# Side-chain changes in a minibinder against ribosomal protein L7ae

The starting design was a helical minibinder of 93 residues, modelled against the 50S ribosomal protein L7ae from Bacillota.

Target: MNKEVQLLQLAIKAGKTVSGDRLIPAIQSQTVCLVLMNRTCGNNRKKKLRNKCAFYQIPLIEWDASLFDQISWKVINAYGITDDSFAQAFMKERTGDVDGI

Starting design: SPEEEEEAELAKAVLFDSNIGKSLLAKAKALKAAGGKASEEEYKKLKARIEIWSLVLKFHFLVYLKKFGPDPEIEALYEEGSKNFKKALSILN

Backbone model:
């Protein structure tokens, strides 16, 4: 199983993520430290999320739809990670994967 | 292609956002200036946020290089952003 998926699943079980209608309020209140955006969500939603993250200075990365599908049977547009340690671990794996050429 | 052009513009937008490096550096200076009024928790929190941003900046830089090859402008932006994050961490350590 992909290490990024495992990390996100653990964060969800620990109550350290936010999604759906709670995501933008959590960005605005600075309780989110990293946003993972589904690459295939609609362009208007992507633009709104990018603008909110930029304004509130919350880091945002895109993540593949196939990886989101391993987390939930529902189509999820984005997750916000609310715990610094989970966000750091996730980004270490994500950045290491790009290095692996 | 339009999709490749959009990805390049996103990576540039993240790399061009010098405001985040400047904002985090200013916060580090303010926390240091607070002296004994600043808690160990506040230091840990700010260090963690700077470290997350540093990883995010590196991620976008590497993604750009992988997709579009070397680019002196992008390399310069990455070095500037990385320098600001390192300076902020140095203030807090």
């Amino acid at each position: 199983m992909n290490k990024e998926v495992q990390l996100l699943q653990l964060a969800i079980k620990a109550g350290k993520t936010v999604s759906g209608d709670r995501l933008i309020p959590a960005i605005q209140s600075q309780t989110v430290c990293l946003v993972l955006m589904n690459r295939t969500c609609g362009n208007n939603r992507k633009k709104k999320l990018r603008n909110k993250c930029a304004f509130y200075q919350i880091p945002l990365i895109e993540w593949d739809a196939s990886l989101f599908d391993q987390i939930s049977w529902k189509v999820i547009n984005a997750y916000g990670i609310t715990d610094d340690s989970f966000a750091q671990a996730f980004m270490k794996e994500r950045t290491g994967d790009v290095d692996g050429i | 292609s339009p999709e490749e052009e959009e990805e390049a513009e996103l990576a540039k937008a993240v790399l061009f956002d010098s405001n985040i490096g400047k904002s985090l550096l200013a916060k580090a200076k303010a926390l240091k200036a607070a002296g004994g009024k600043a808690s160990e928790e506040e230091y840990k929190k700010l260090k963690a946020r700077i470290e997350i941003w540093s990883l995010v900046l590196k991620f976008h830089f590497l993604v750009y290089l992988k997709k579009f090859g070397p680019d002196p402008e992008i390399e310069a932006l990455y070095e500037e952003g990385s320098k600001n994050f390192k300076k902020a961490l140095s203030i807090l350590n």

Binder helix 2 lay across a largely nonpolar target surface that included C33, P59, I61, A87 and M91, with polar contacts to D84 and Q88 alongside. Binder helix 1 reached target R39, Q57 and E62. All structures and outcomes here were computed, and experiments might show different effects.

## Contacts along both helices

In the S23I mutant, isoleucine replaced a helix 1 serine that hydrogen-bonded to target Q57. The change left predicted binding about where it was, and the starting design was retained. I23 packed against Q57, suggesting that nonpolar contact could stand in for the hydrogen bond.

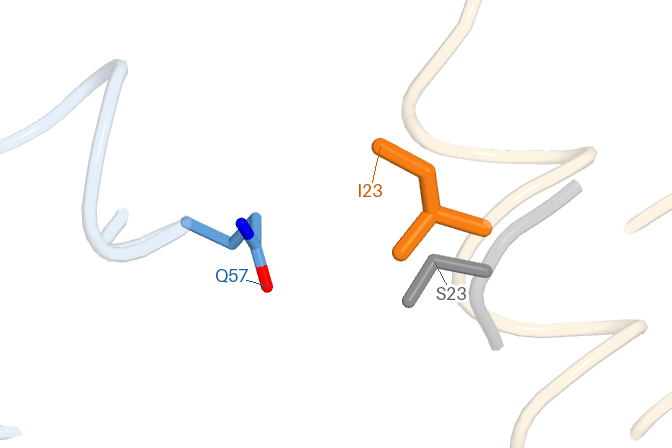
S23I beside target Q57, with the old side chain in gray, the new one in orange and target residues in blue. In every panel, a dashed line is a polar contact in that particular model; the description keeps to bonds found in a majority of the models.

F59H altered a helix 2 ring that rested on target I61, M91, R94 and V98. It rendered the binder more potent in the prediction and was carried forward. H59 kept I61, M91 and R94 but lost V98, while binder L10 gained contact with target L60. A smaller, more polar ring may have better suited a site bordered by arginine.

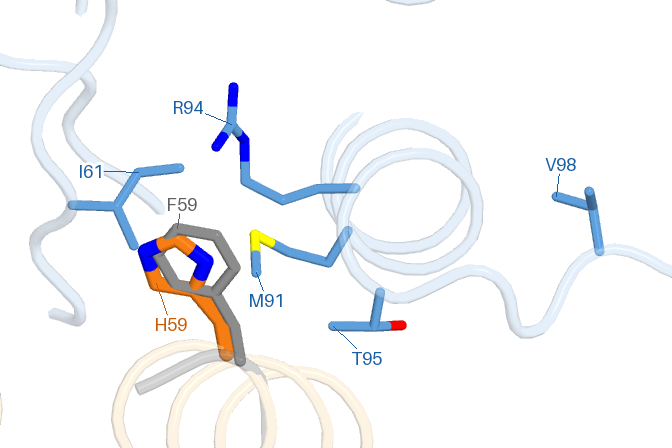
F59H among target I61, M91, R94, T95 and V98.

E7F replaced a helix 1 glutamate that formed a salt bridge with target R39 and lay against target E62. Predicted binding went down, and the F59H design stayed in place. F7 touched both residues but could not pair with the arginine's charge. An aromatic ring was probably a poor fit against this charged patch.

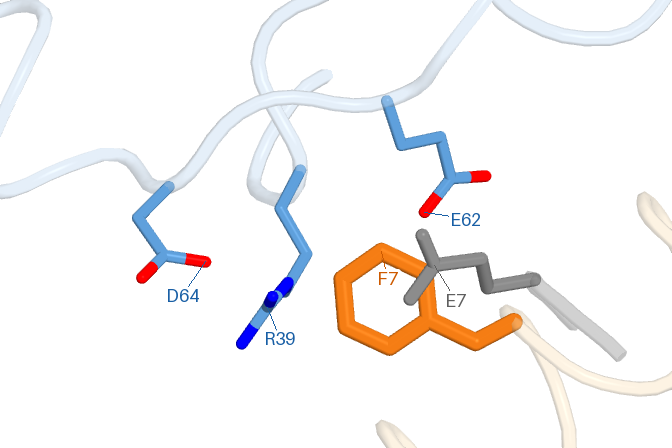
E7F near target R39, E62 and D64.

E51D shortened a helix 2 side chain that hydrogen-bonded to target Q88. The modelled interface was about as stable as before, and the change was not kept. D51 made the same bond, so either acid apparently had enough reach.

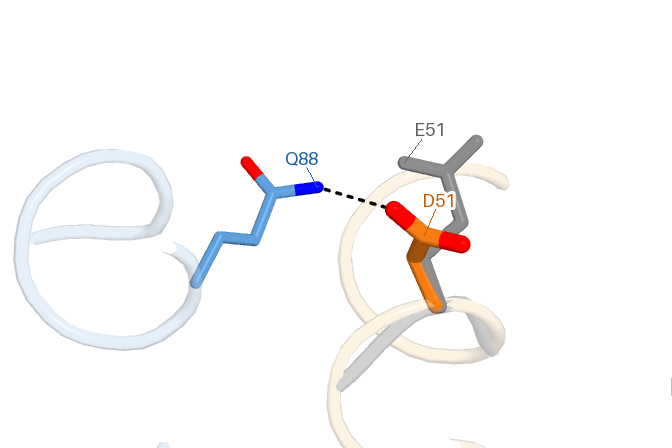
E51D beside target Q88.

E7K reversed the charge of the binder glutamate next to target R39 and E62. This mutant was predicted to outperform the best design so far, and F59H/E7K became the basis for further changes. K7 had no steady target contact. Elsewhere on helix 1, E9 gained a salt bridge to target R50 and F16 met target A54, while E6 lost its salt bridge to target K46 but also escaped the like charge of target E62. The benefit may have come from the helix resettling, which the phenylalanine had not achieved in the same way.

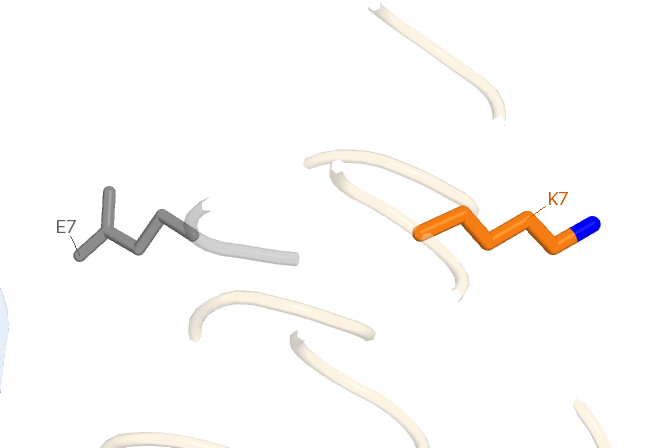
E7K, with the old binder laid onto the new pose and no target residue close enough to be drawn.

## The face of helix 2

H60F replaced a binder histidine that only grazed target L60 and I61. The mutant was predicted to engage the target less tightly than the best design so far and was dropped. F60 packed on I61, but binder V56 and H59 both lost that residue, and binder E9 no longer packed on target R50. The new ring seemed to gain its contact at its neighbors' expense.

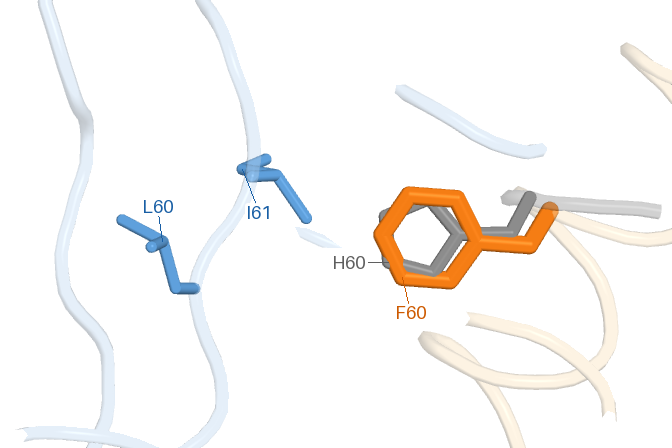
H60F beside target L60 and I61.

I52K put lysine in place of a binder isoleucine nestled among target C33, D84, A87 and Q88. It shifted predicted binding very unfavorably and was discarded. The mutant could not be placed on the target with confidence, so its contacts were unknown. Burying a charge against C33 and A87 was probably costly, even with the acidic D84 nearby.

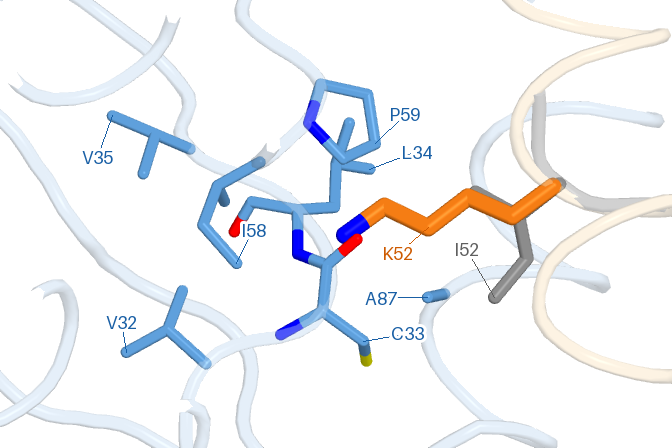
I52K laid onto the earlier design's pose, with target V32, C33, L34, V35, I58, P59 and A87.

R49Y exchanged a binder arginine that by then hydrogen-bonded to target Q57. Predicted potency was about equal to that of the best design so far, and arginine was retained. Y49 bonded to the Q57 backbone, although binder K45 and I52 stopped packing on target D84. A hydrogen-bonding group appeared sufficient here without a positive charge.

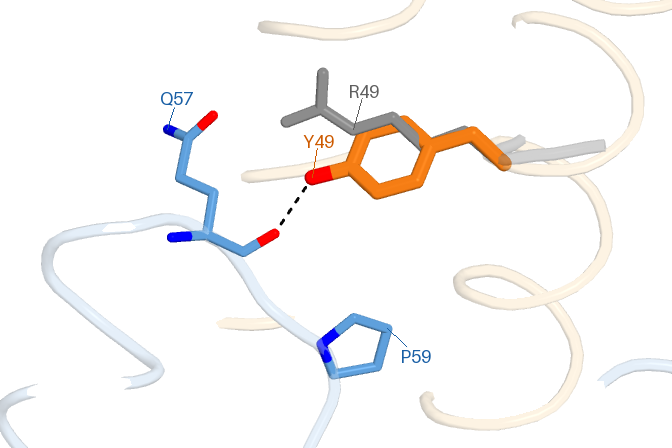
R49Y near target Q57 and P59.

L62V shortened a binder leucine that brushed target T95. Computed binding was essentially flat, and the change was not adopted. V62 touched target V98, and binder K58 and Y78 reached target I101. These contacts near the target's C terminus seemed to add little.

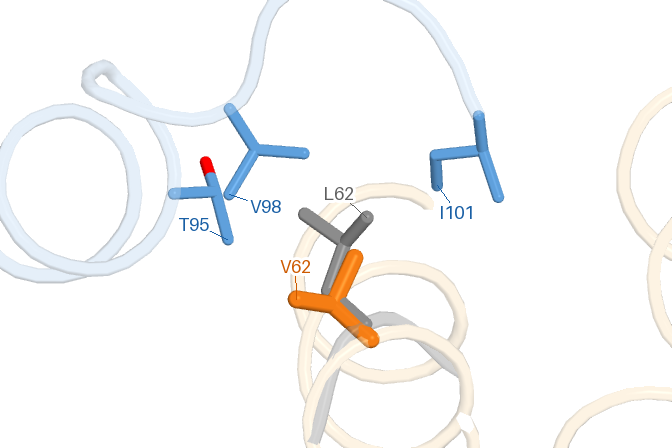
L62V with target T95, V98 and I101.

## Helix 1 and the interface margins

E9S removed the binder glutamate that packed against target R50 and formed a salt bridge with it. The predicted interface remained about as stable, and E9 was kept. S9 scarcely reached R50. The salt bridge was therefore probably dispensable, and unlikely by itself to explain the effect of E7K.

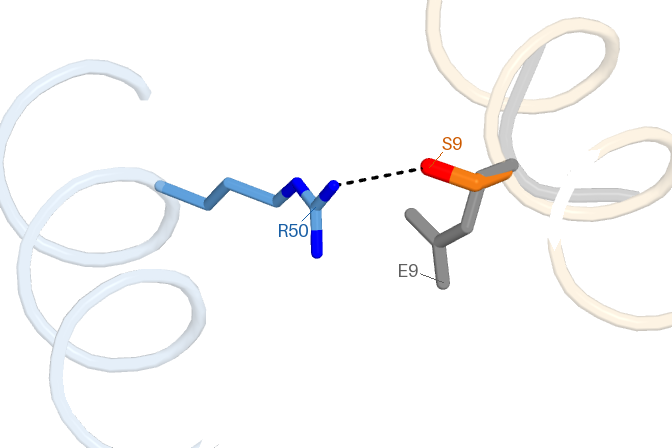
E9S beside target R50.

F16L replaced the helix 1 ring lying on target A54. The mutant was predicted to match the best design so far and did not displace it. L16 also packed on A54, whose small methyl group apparently needed no aromatic partner.

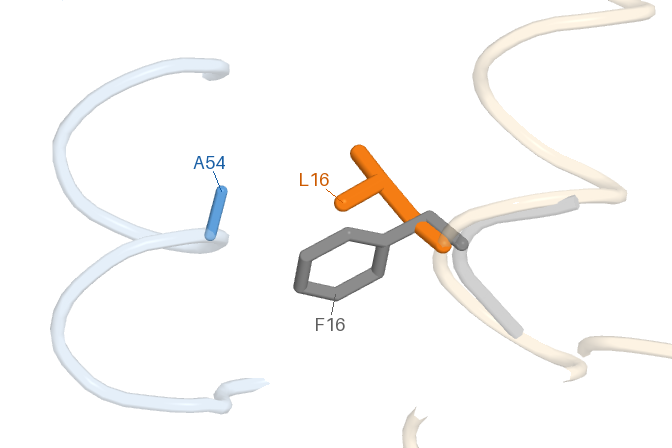
F16L beside target A54.

S54T added a methyl group to a helix 2 serine with no steady target contact. The mutant engaged the target about as tightly in the model and was set aside. T54 likewise made no lasting contact, which probably explained the tolerance, although binder V56 lost touch with target I61.

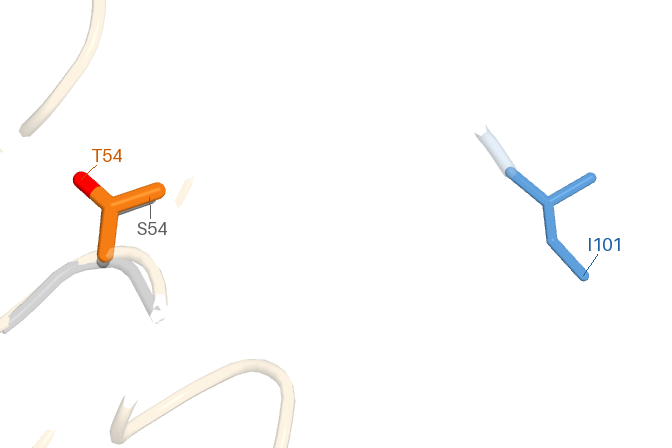
S54T with target I101.

F16A cut the binder side chain on target A54 back to a methyl group. Predicted binding stayed where it was, and F16 remained. A16 made no steady contact with the target. Together with the leucine mutant, this suggested that packing on A54 contributed little.

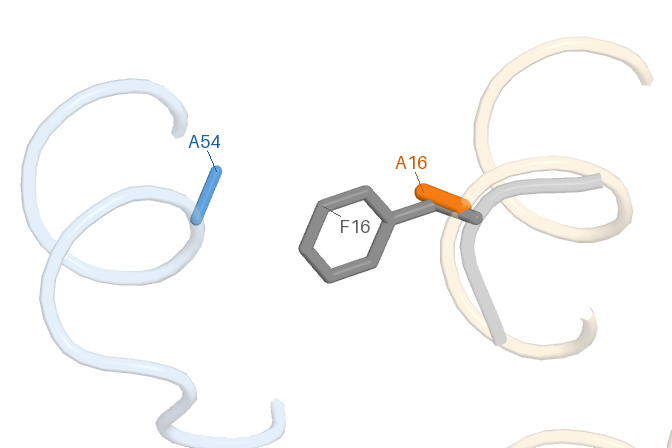
F16A near target A54.

## Around target P59, Q88 and R50

V56A trimmed a helix 2 valine that packed on target P59, I61 and M91. The mutant was predicted to be about equally potent and was not carried forward. A56 only skimmed P59 and M91, and binder K67 came near the like charge of target R39. The contacts did not explain why this loss of packing was tolerated.

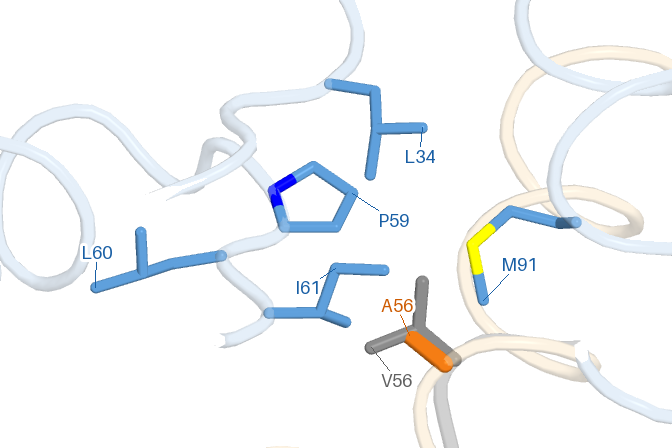
V56A among target L34, P59, L60, I61 and M91.

A48S added a hydroxyl to the binder alanine against target D84. Predicted binding was again flat, and alanine was retained. S48 packed on D84 without gaining a hydrogen bond, so the two small residues seemed interchangeable.

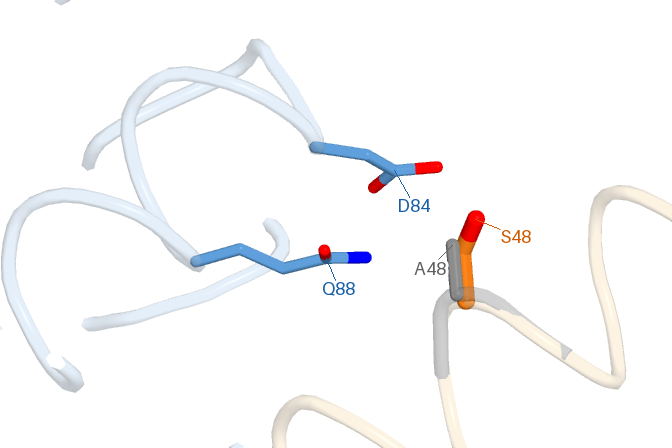
A48S near target D84 and Q88.

E51D was tested again, now in the F59H/E7K design, where binder E51 still hydrogen-bonded to target Q88. The modelled interface was about as stable as before, and the change was left out. D51 kept the bond and also packed on Q88, supporting the inference that side-chain length mattered little here.

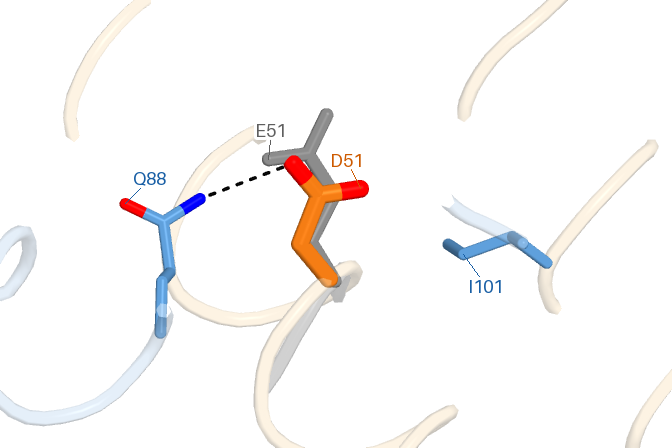
E51D with target Q88 and I101.

E9L put a nonpolar side chain in place of the binder glutamate paired with target R50. It was predicted to bind about as well as the best design so far, which was retained. L9 packed on R50 without a salt bridge. As with serine, the acidic group appeared unnecessary.

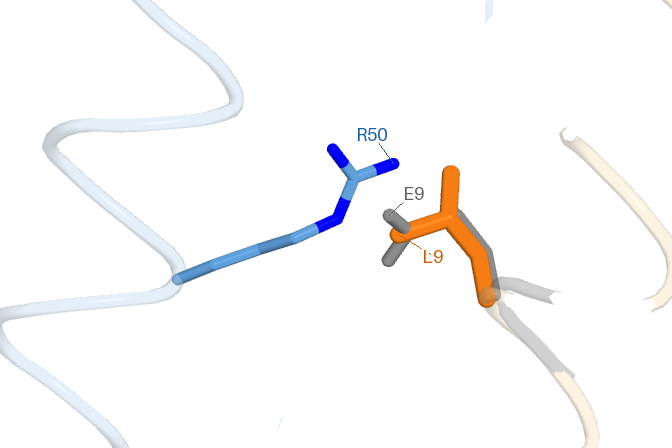
E9L beside target R50.

## What the predictions favored

The best design overall carried E7K/F59H. It was predicted to bind far better than the starting design, and its interface was modelled with confidence.

Final design: SPEEEEKAELAKAVLFDSNIGKSLLAKAKALKAAGGKASEEEYKKLKARIEIWSLVLKHHFLVYLKKFGPDPEIEALYEEGSKNFKKALSILN

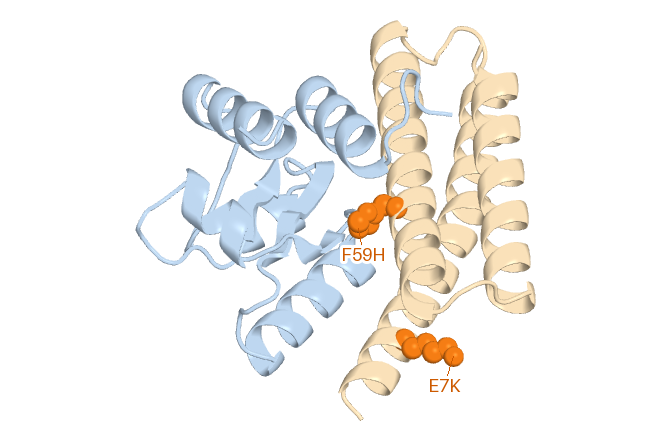
The whole final complex, with the target in pale blue, the binder in pale orange and the side chains that differ from the start as orange spheres.

The predictions favored an interface carried by binder helix 2, with a nonpolar residue such as I52 against target C33 and A87. Binder W53 on target Q57, I58 and P59, and L55 on target M91 and K92, extended that surface, although neither was varied. Histidine was preferred to phenylalanine at binder positions 59 and 60, both near target I61. On helix 1, lysine at position 7 was favored over glutamate, apparently through an indirect effect.

Other binder positions were permissive. Either acid served at 51 opposite target Q88, arginine or tyrosine at 49, and small residues at 48 and 56, while positions 9, 16, 23, 54 and 62 accepted every substitution tried. The predictions argued most strongly against lysine at binder position 52, and also against phenylalanine at 7 or 60, where the ring touched the target but modelled binding weakened.